Mutating a nanobody against a Microthrix plasmid stabilization protein

A tryptophan on one of the target's helices is the most distinctive residue of this site, which spans helices and a neighboring strand. The target is a plasmid stabilization system protein from Microthrix, or possibly one domain of it.

Target: MNGLTVSGRRLRSEFHPSAEDDLTEAWSWYEEQQPGLGDRFLDAVRAALDNVAQWPNSGTSAIEDPDGGIVERRVATWTFPYAIRYRTIGESIVVMAIYHQRRHPDFGTDRTP

Starting nanobody: QVQLQESGGGLVQAGGSLRLSCTTSGLTKSYFGLSWFRQAPGEEREFVGAINLLTDSTDYADSVKGRFTISRDNAKNTFYLQMNSLKTEDTAVYYCAASRRLTVTSVSDVDYWGQGTQVTVSS

Folding the sequences together gives this model.
């Protein structure tokens, strides 16, 4: 029996256009609260996406099809009250939404890759 | 103020390689993309490739996929275009560009341009 293969693969990260808007809107809001806070938010988003690119199945189930299959997963940012919802498509992670965790779970679910 | 400066252009034989550099200054975190475009005489400026500065994901025009690679060195505020297997059709002025957008595919997505560096591929 061979041991486990240890090589990790990072998936590519892509963004739905509306998720780009989500990111820009959140960044702008935090900058309005305090200069530099938006940049710290971006760092938290980057850290979360780095983890997802390495471990795409680490997110919790966010959207399931009628048969219970996982369509989208979500991860939280570490120090900000935001979640990132994403799909794994081929060898890519596609970010579908970036949203405040108090938003309705259906936020951005009508977006298609 | 955002400033972009290309270097590394020159004359190279077909089949050869060349690495272009783009040194940036004044680029804040609200700029999400760096890209390379090129313009041959009498033609419109065309997309070559881009890197998403949030995730380091790269994308390329079909005409250069597999031959060109974008990378960056954050310590030097420098981004590179490695061009391999060069063809005479790659002859152009090459421009680096900065964008507030994550996804860059056309000139309309660009906010700032560099001055350009000439690449000439001879047969």

All structures and outcomes here come from computer prediction, with nothing measured in an assay. Numbering runs sequentially along each chain, without an antibody scheme. Mutations are always in the nanobody, and each mutant is built on and compared with the template, the best design so far.

Mutant 1: L53M+S57Y. In CDR2, L53 grazes target R46, and S57 hydrogen-bonds to the backbone of target S13. Think of the pair as a predicted upgrade to binding, and as the new template. M53 makes a backbone hydrogen bond to R46, while Y57 lies against target R12 and S13 and bonds to the backbone of target L11. Either mutation could be responsible.

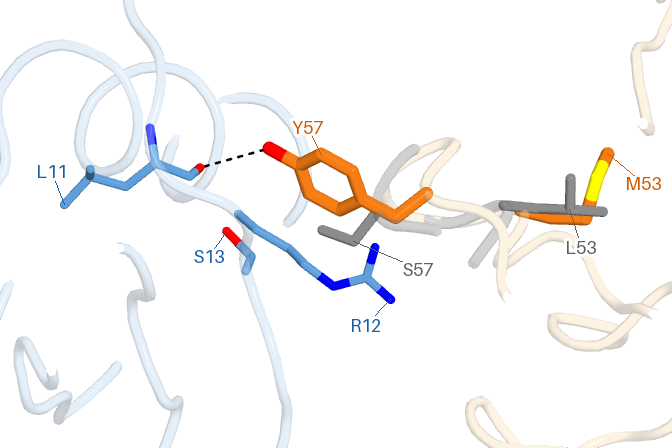
S57Y, made with L53M, beside L11, R12 and S13, with the old side chain gray, the new one orange and target residues blue. In every panel, a dashed line is a polar contact in that particular model; the text counts only contacts that most of the models share.

Mutant 2: K29F. In CDR1, K29 rests on target D39 and forms a salt bridge with target D43. It seems this variant binds less strongly than the template in the prediction. The ring reaches target W27, D39 and L42, but that apparently fails to repay the lost charge pair and the contacts lost at nanobody F32 and Y57.

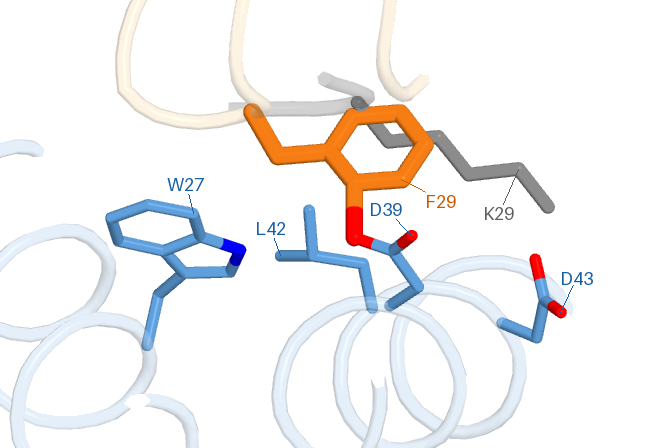
K29F with target W27, D39, L42 and D43.

Mutant 3: R101Y. In CDR3, R101 forms salt bridges with target E20 and D21. This variant is predicted to bind far less tightly than the template. No reliable pose emerges, but a neutral ring is plausibly a poor substitute for a positive charge facing two carboxylates.

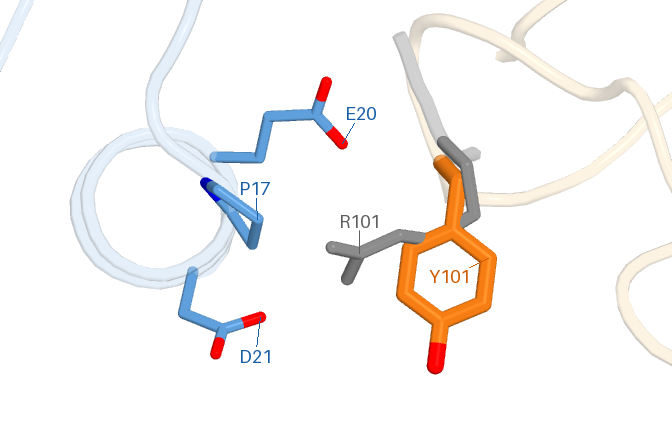
R101Y with target P17, E20 and D21.

Mutant 4: D56S. In CDR2, D56 forms a salt bridge with target R46. For predicted binding, the mutation is harmful. Serine finds no lasting partner, and the M53 backbone bond to R46 also goes, suggesting that the aspartate helps hold that arginine against the loop.

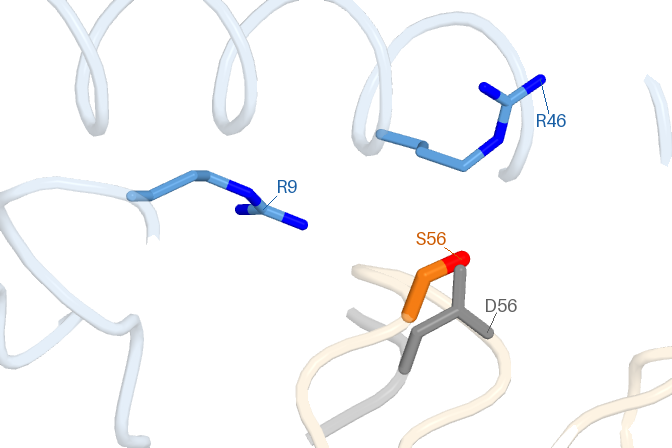
D56S with target R9 and R46.

Mutant 5: Y57W+T103W. Y57 lies along target L11 to S13, and T103 in CDR3 only brushes target E20. With both tryptophans, the binder is expected to grip much worse. The model cannot place it with confidence. Excess bulk is a reasonable guess, though at which position is unclear.

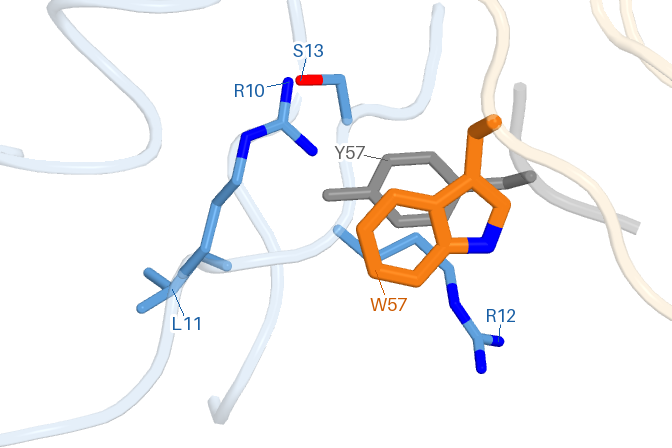
Y57W, made with T103W, near target R10, L11, R12 and S13.

Mutant 6: Y57N. Y57 still packs against target R12 and S13 and bonds to the target L11 backbone. Predicted affinity improves greatly, making this the template. N57 keeps the R12 packing and regains the S13 backbone bond that serine had, so a compact amide probably suits this strand edge. Nanobody K29 and L54 also gain contacts, although R101 loses its bridge to target D21.

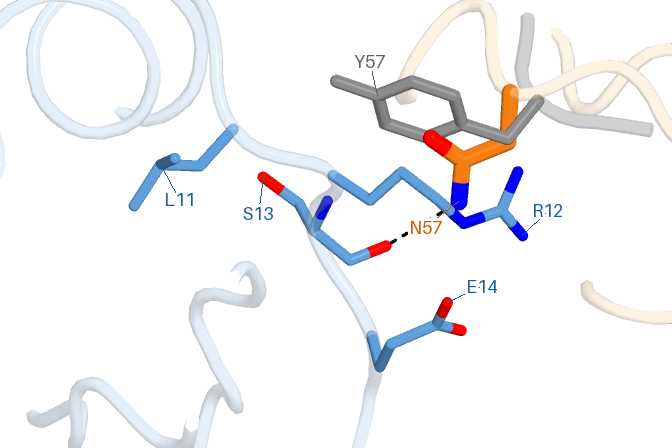
Y57N with target L11, R12, S13 and E14.

Mutant 7: L102Y. In CDR3, L102 nestles against target F15, E20 and L23, with a backbone hydrogen bond to E20. Think of this as neutral for predicted binding, so leucine stays. Tyrosine keeps the F15 and E20 packing but loses L23 and the bond. Perhaps its broader surface compensates.

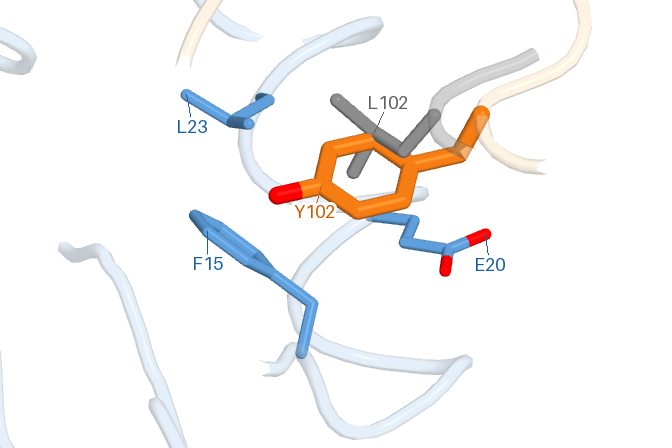
L102Y with target F15, E20 and L23.

Mutant 8: S30N. In CDR1, S30 sits against target W27. This variant seems to bind more strongly in the model and becomes the template. N30 touches the same tryptophan. The amide may cover the ring better, but the contacts show no clear cause.

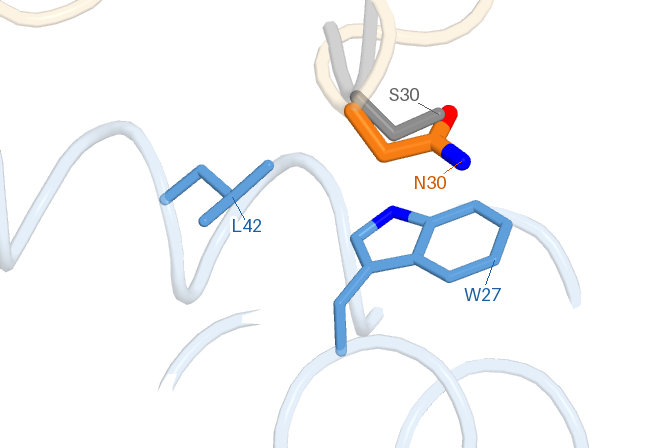
S30N with target W27 and L42.

Mutant 9: G33S+M53I. G33 in CDR1 has no stable target contact, and M53 bonds through its backbone to target R46. The computed binding is far less tight than the template's. S33 finds no partner and I53 keeps the bond, but nanobody L54 loses target V45 and L102 loses target L23. The hydrophobic packing may have been disturbed indirectly.

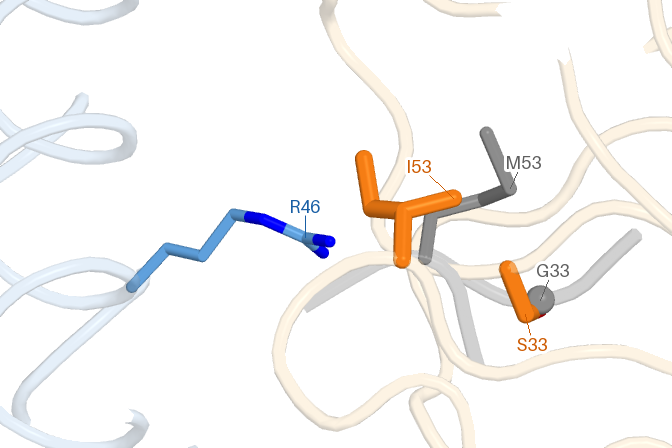
M53I, made with G33S, beside target R46.

Mutant 10: G33S. This time the glycine, which has no steady partner, changes alone. For predicted binding, the mutation is inconsequential, and it is not kept. S33 still makes no lasting contact, though other nanobody residues gain some packing. That points to M53I, alone or in combination, as the trouble in mutant 9, possibly because a beta-branched side chain fits the loop poorly.

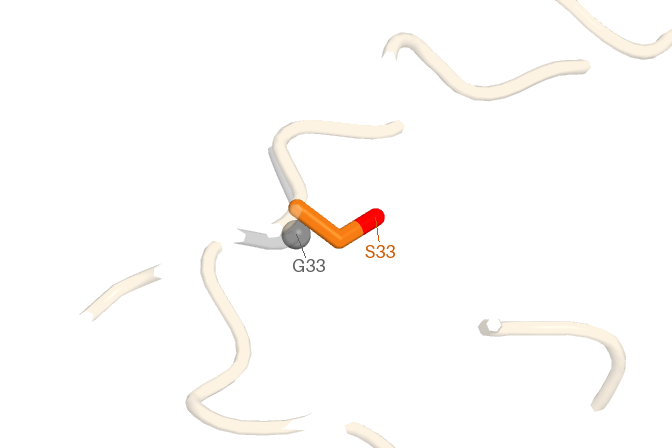
G33S, with no target residue near enough to draw.

Mutant 11: T55V+N57Q. In CDR2, T55 touches target S13, while N57 packs against target R12 and bonds to the S13 backbone. With these mutations, the modelled grip is better, and both enter the template. V55 meets target F15 and L49, a natural setting for a methyl in place of a hydroxyl. Q57 keeps the bond and adds S13 packing. Nanobody R101 regains target D21, while K29 gives up target D43. The credit cannot be divided between the two mutations.

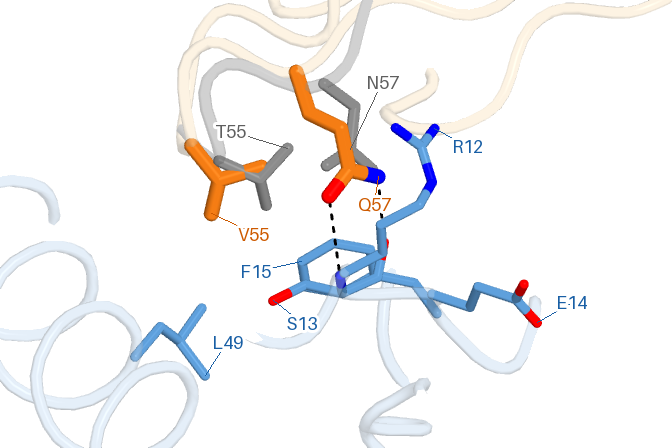
T55V+N57Q with target R12, S13, E14, F15 and L49.

Mutant 12: T28V+L102R. T28 in CDR1 leans on target W27, and L102 on target F15, E20 and L23. Predicted affinity declines sharply. The nanobody adopts a different pose, with V28 off W27 and R102 bridging to target E20 and D21 and hydrogen-bonding to target T24. The new polar contacts probably cannot replace the hydrophobic ones, though T28V may share the blame.

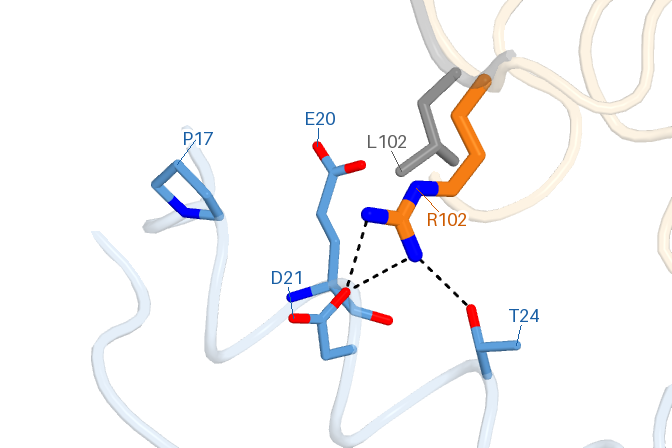
L102R, made with T28V, near target P17, E20, D21 and T24, with the old binder laid onto the new pose.

Mutant 13: N30G. N30 rests against target W27. Think of this mutation as a downgrade to predicted binding. Glycine hardly reaches the ring. With serine also trailing asparagine, the position appears to reward some side-chain surface against the tryptophan.

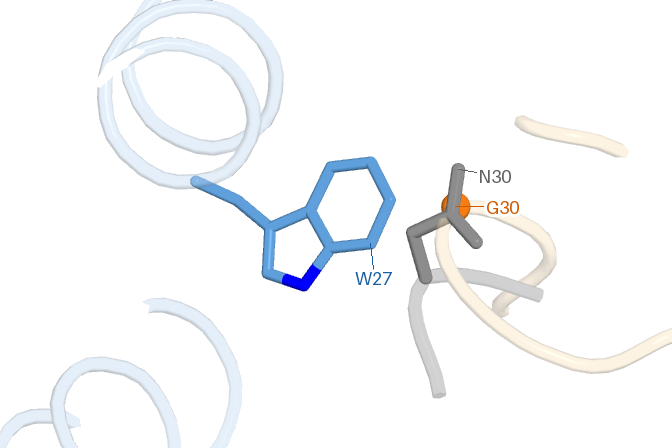
N30G with target W27.

Mutant 14: L54I. In CDR2, L54 contacts target F15 and makes a backbone hydrogen bond to target R46. The variant seems to bind about as strongly in the model, so the template is unchanged. I54 packs against target L23 and R46 instead, and nanobody M53 picks up a backbone bond to R46. It looks like an even trade.

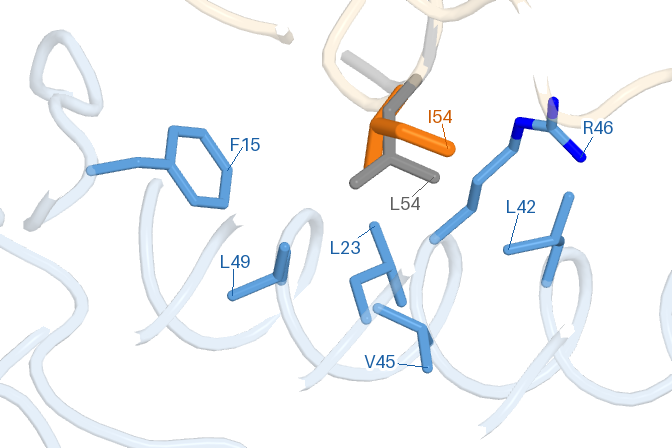
L54I among target F15, L23, L42, V45, R46 and L49.

Mutant 15: L54K. The same leucine, against target F15 and bonded to target R46, now becomes lysine. This variant is expected to bind far less tightly. It has no dependable pose. Since isoleucine is tolerated, the likely problem is a positive charge in a hydrophobic patch beside an arginine.

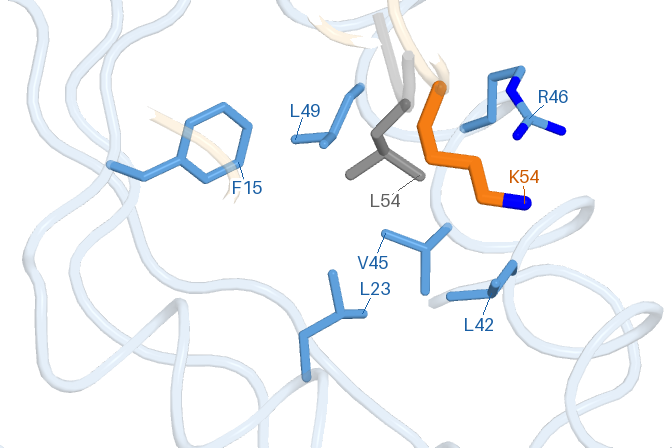
L54K laid onto the earlier design's pose, among target F15, L23, L42, V45, R46 and L49.

Mutant 16: T58K+R100Y. T58 in CDR2 makes a backbone hydrogen bond to target R12, and R100 in CDR3 skims target T24. For computed binding, the pair makes little difference and is not adopted. K58 keeps the bond and Y100 remains peripheral, so neither side chain appears to do much.

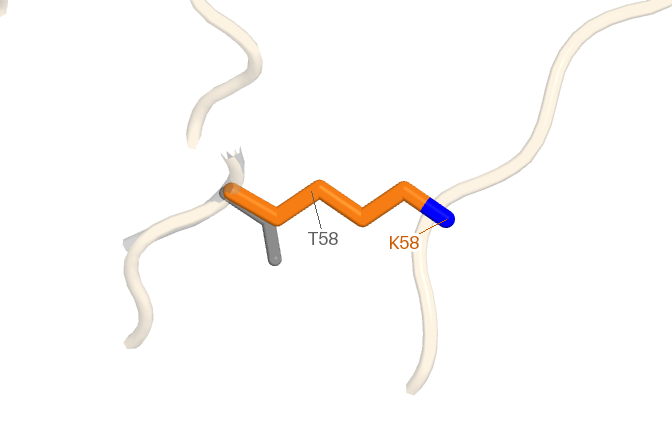
T58K, made with R100Y, with no target residue near enough to draw.

Mutant 17: N52T+V55S. In CDR2, N52 only just reaches target F15, while V55 packs against target F15 and L49. With this pair, the predicted grip is much worse. T52 has no steady contact, S55 merely grazes target R46, and nanobody L54 and R101 lose hydrogen bonds. Losing the valine's packing is a likely cause, but N52T could also have altered the loop.

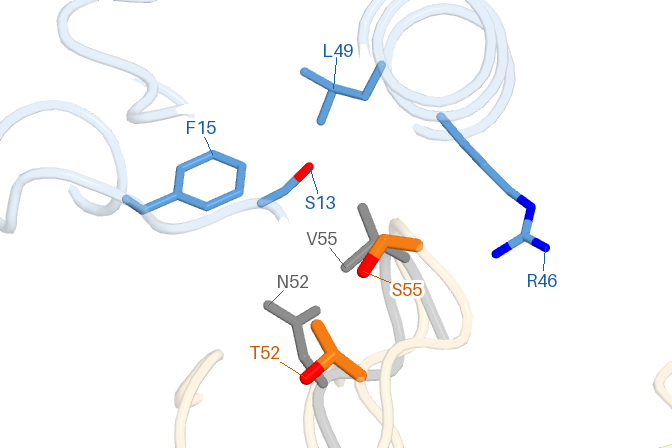
N52T+V55S with target S13, F15, R46 and L49.

The best design overall is mutant 11, which carries S30N+L53M+T55V+S57Q relative to the start. It has a confidently modelled interface and is predicted to bind far better than the starting nanobody.

Final nanobody: QVQLQESGGGLVQAGGSLRLSCTTSGLTKNYFGLSWFRQAPGEEREFVGAINMLVDQTDYADSVKGRFTISRDNAKNTFYLQMNSLKTEDTAVYYCAASRRLTVTSVSDVDYWGQGTQVTVSS

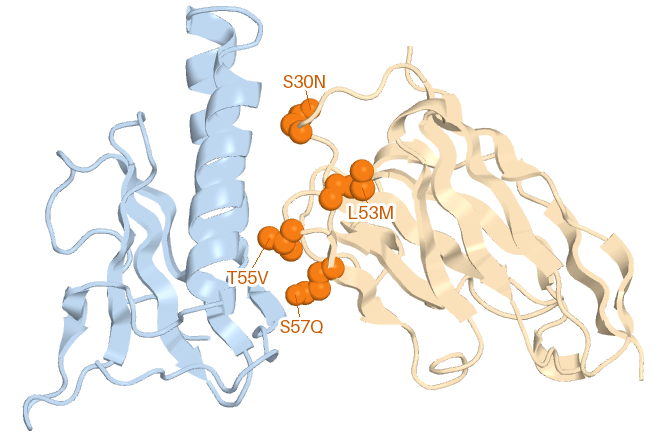
The whole final complex, with the target pale blue, the binder pale orange and side chains that differ from the start as orange spheres.

The predictions favor a hydrophobic center around target F15, L23 and L49, met by leucine or isoleucine at nanobody position 54, leucine or tyrosine at 102 and, less certainly, valine at 55. Nanobody F32 adds packing against target L23 and L42.

Around that center, they favor an amide at nanobody 57 to bond with the target's strand, and asparagine at 30 against target W27. They also favor keeping nanobody R101 opposite target E20 and D21, D56 near target R46, and K29 by target D39. Nanobody T103 hydrogen-bonds to target E20 and D59 pairs with target R12, though neither is tested alone.

The nanobody changes to avoid, by these predictions, are lysine at 54, glycine at 30, aromatic rings at 29 or 101, serine at 56 and probably isoleucine at 53. Arginine at 102, serine at 55 and tryptophan at 57 or 103 are also suspect, but each is seen only alongside another mutation.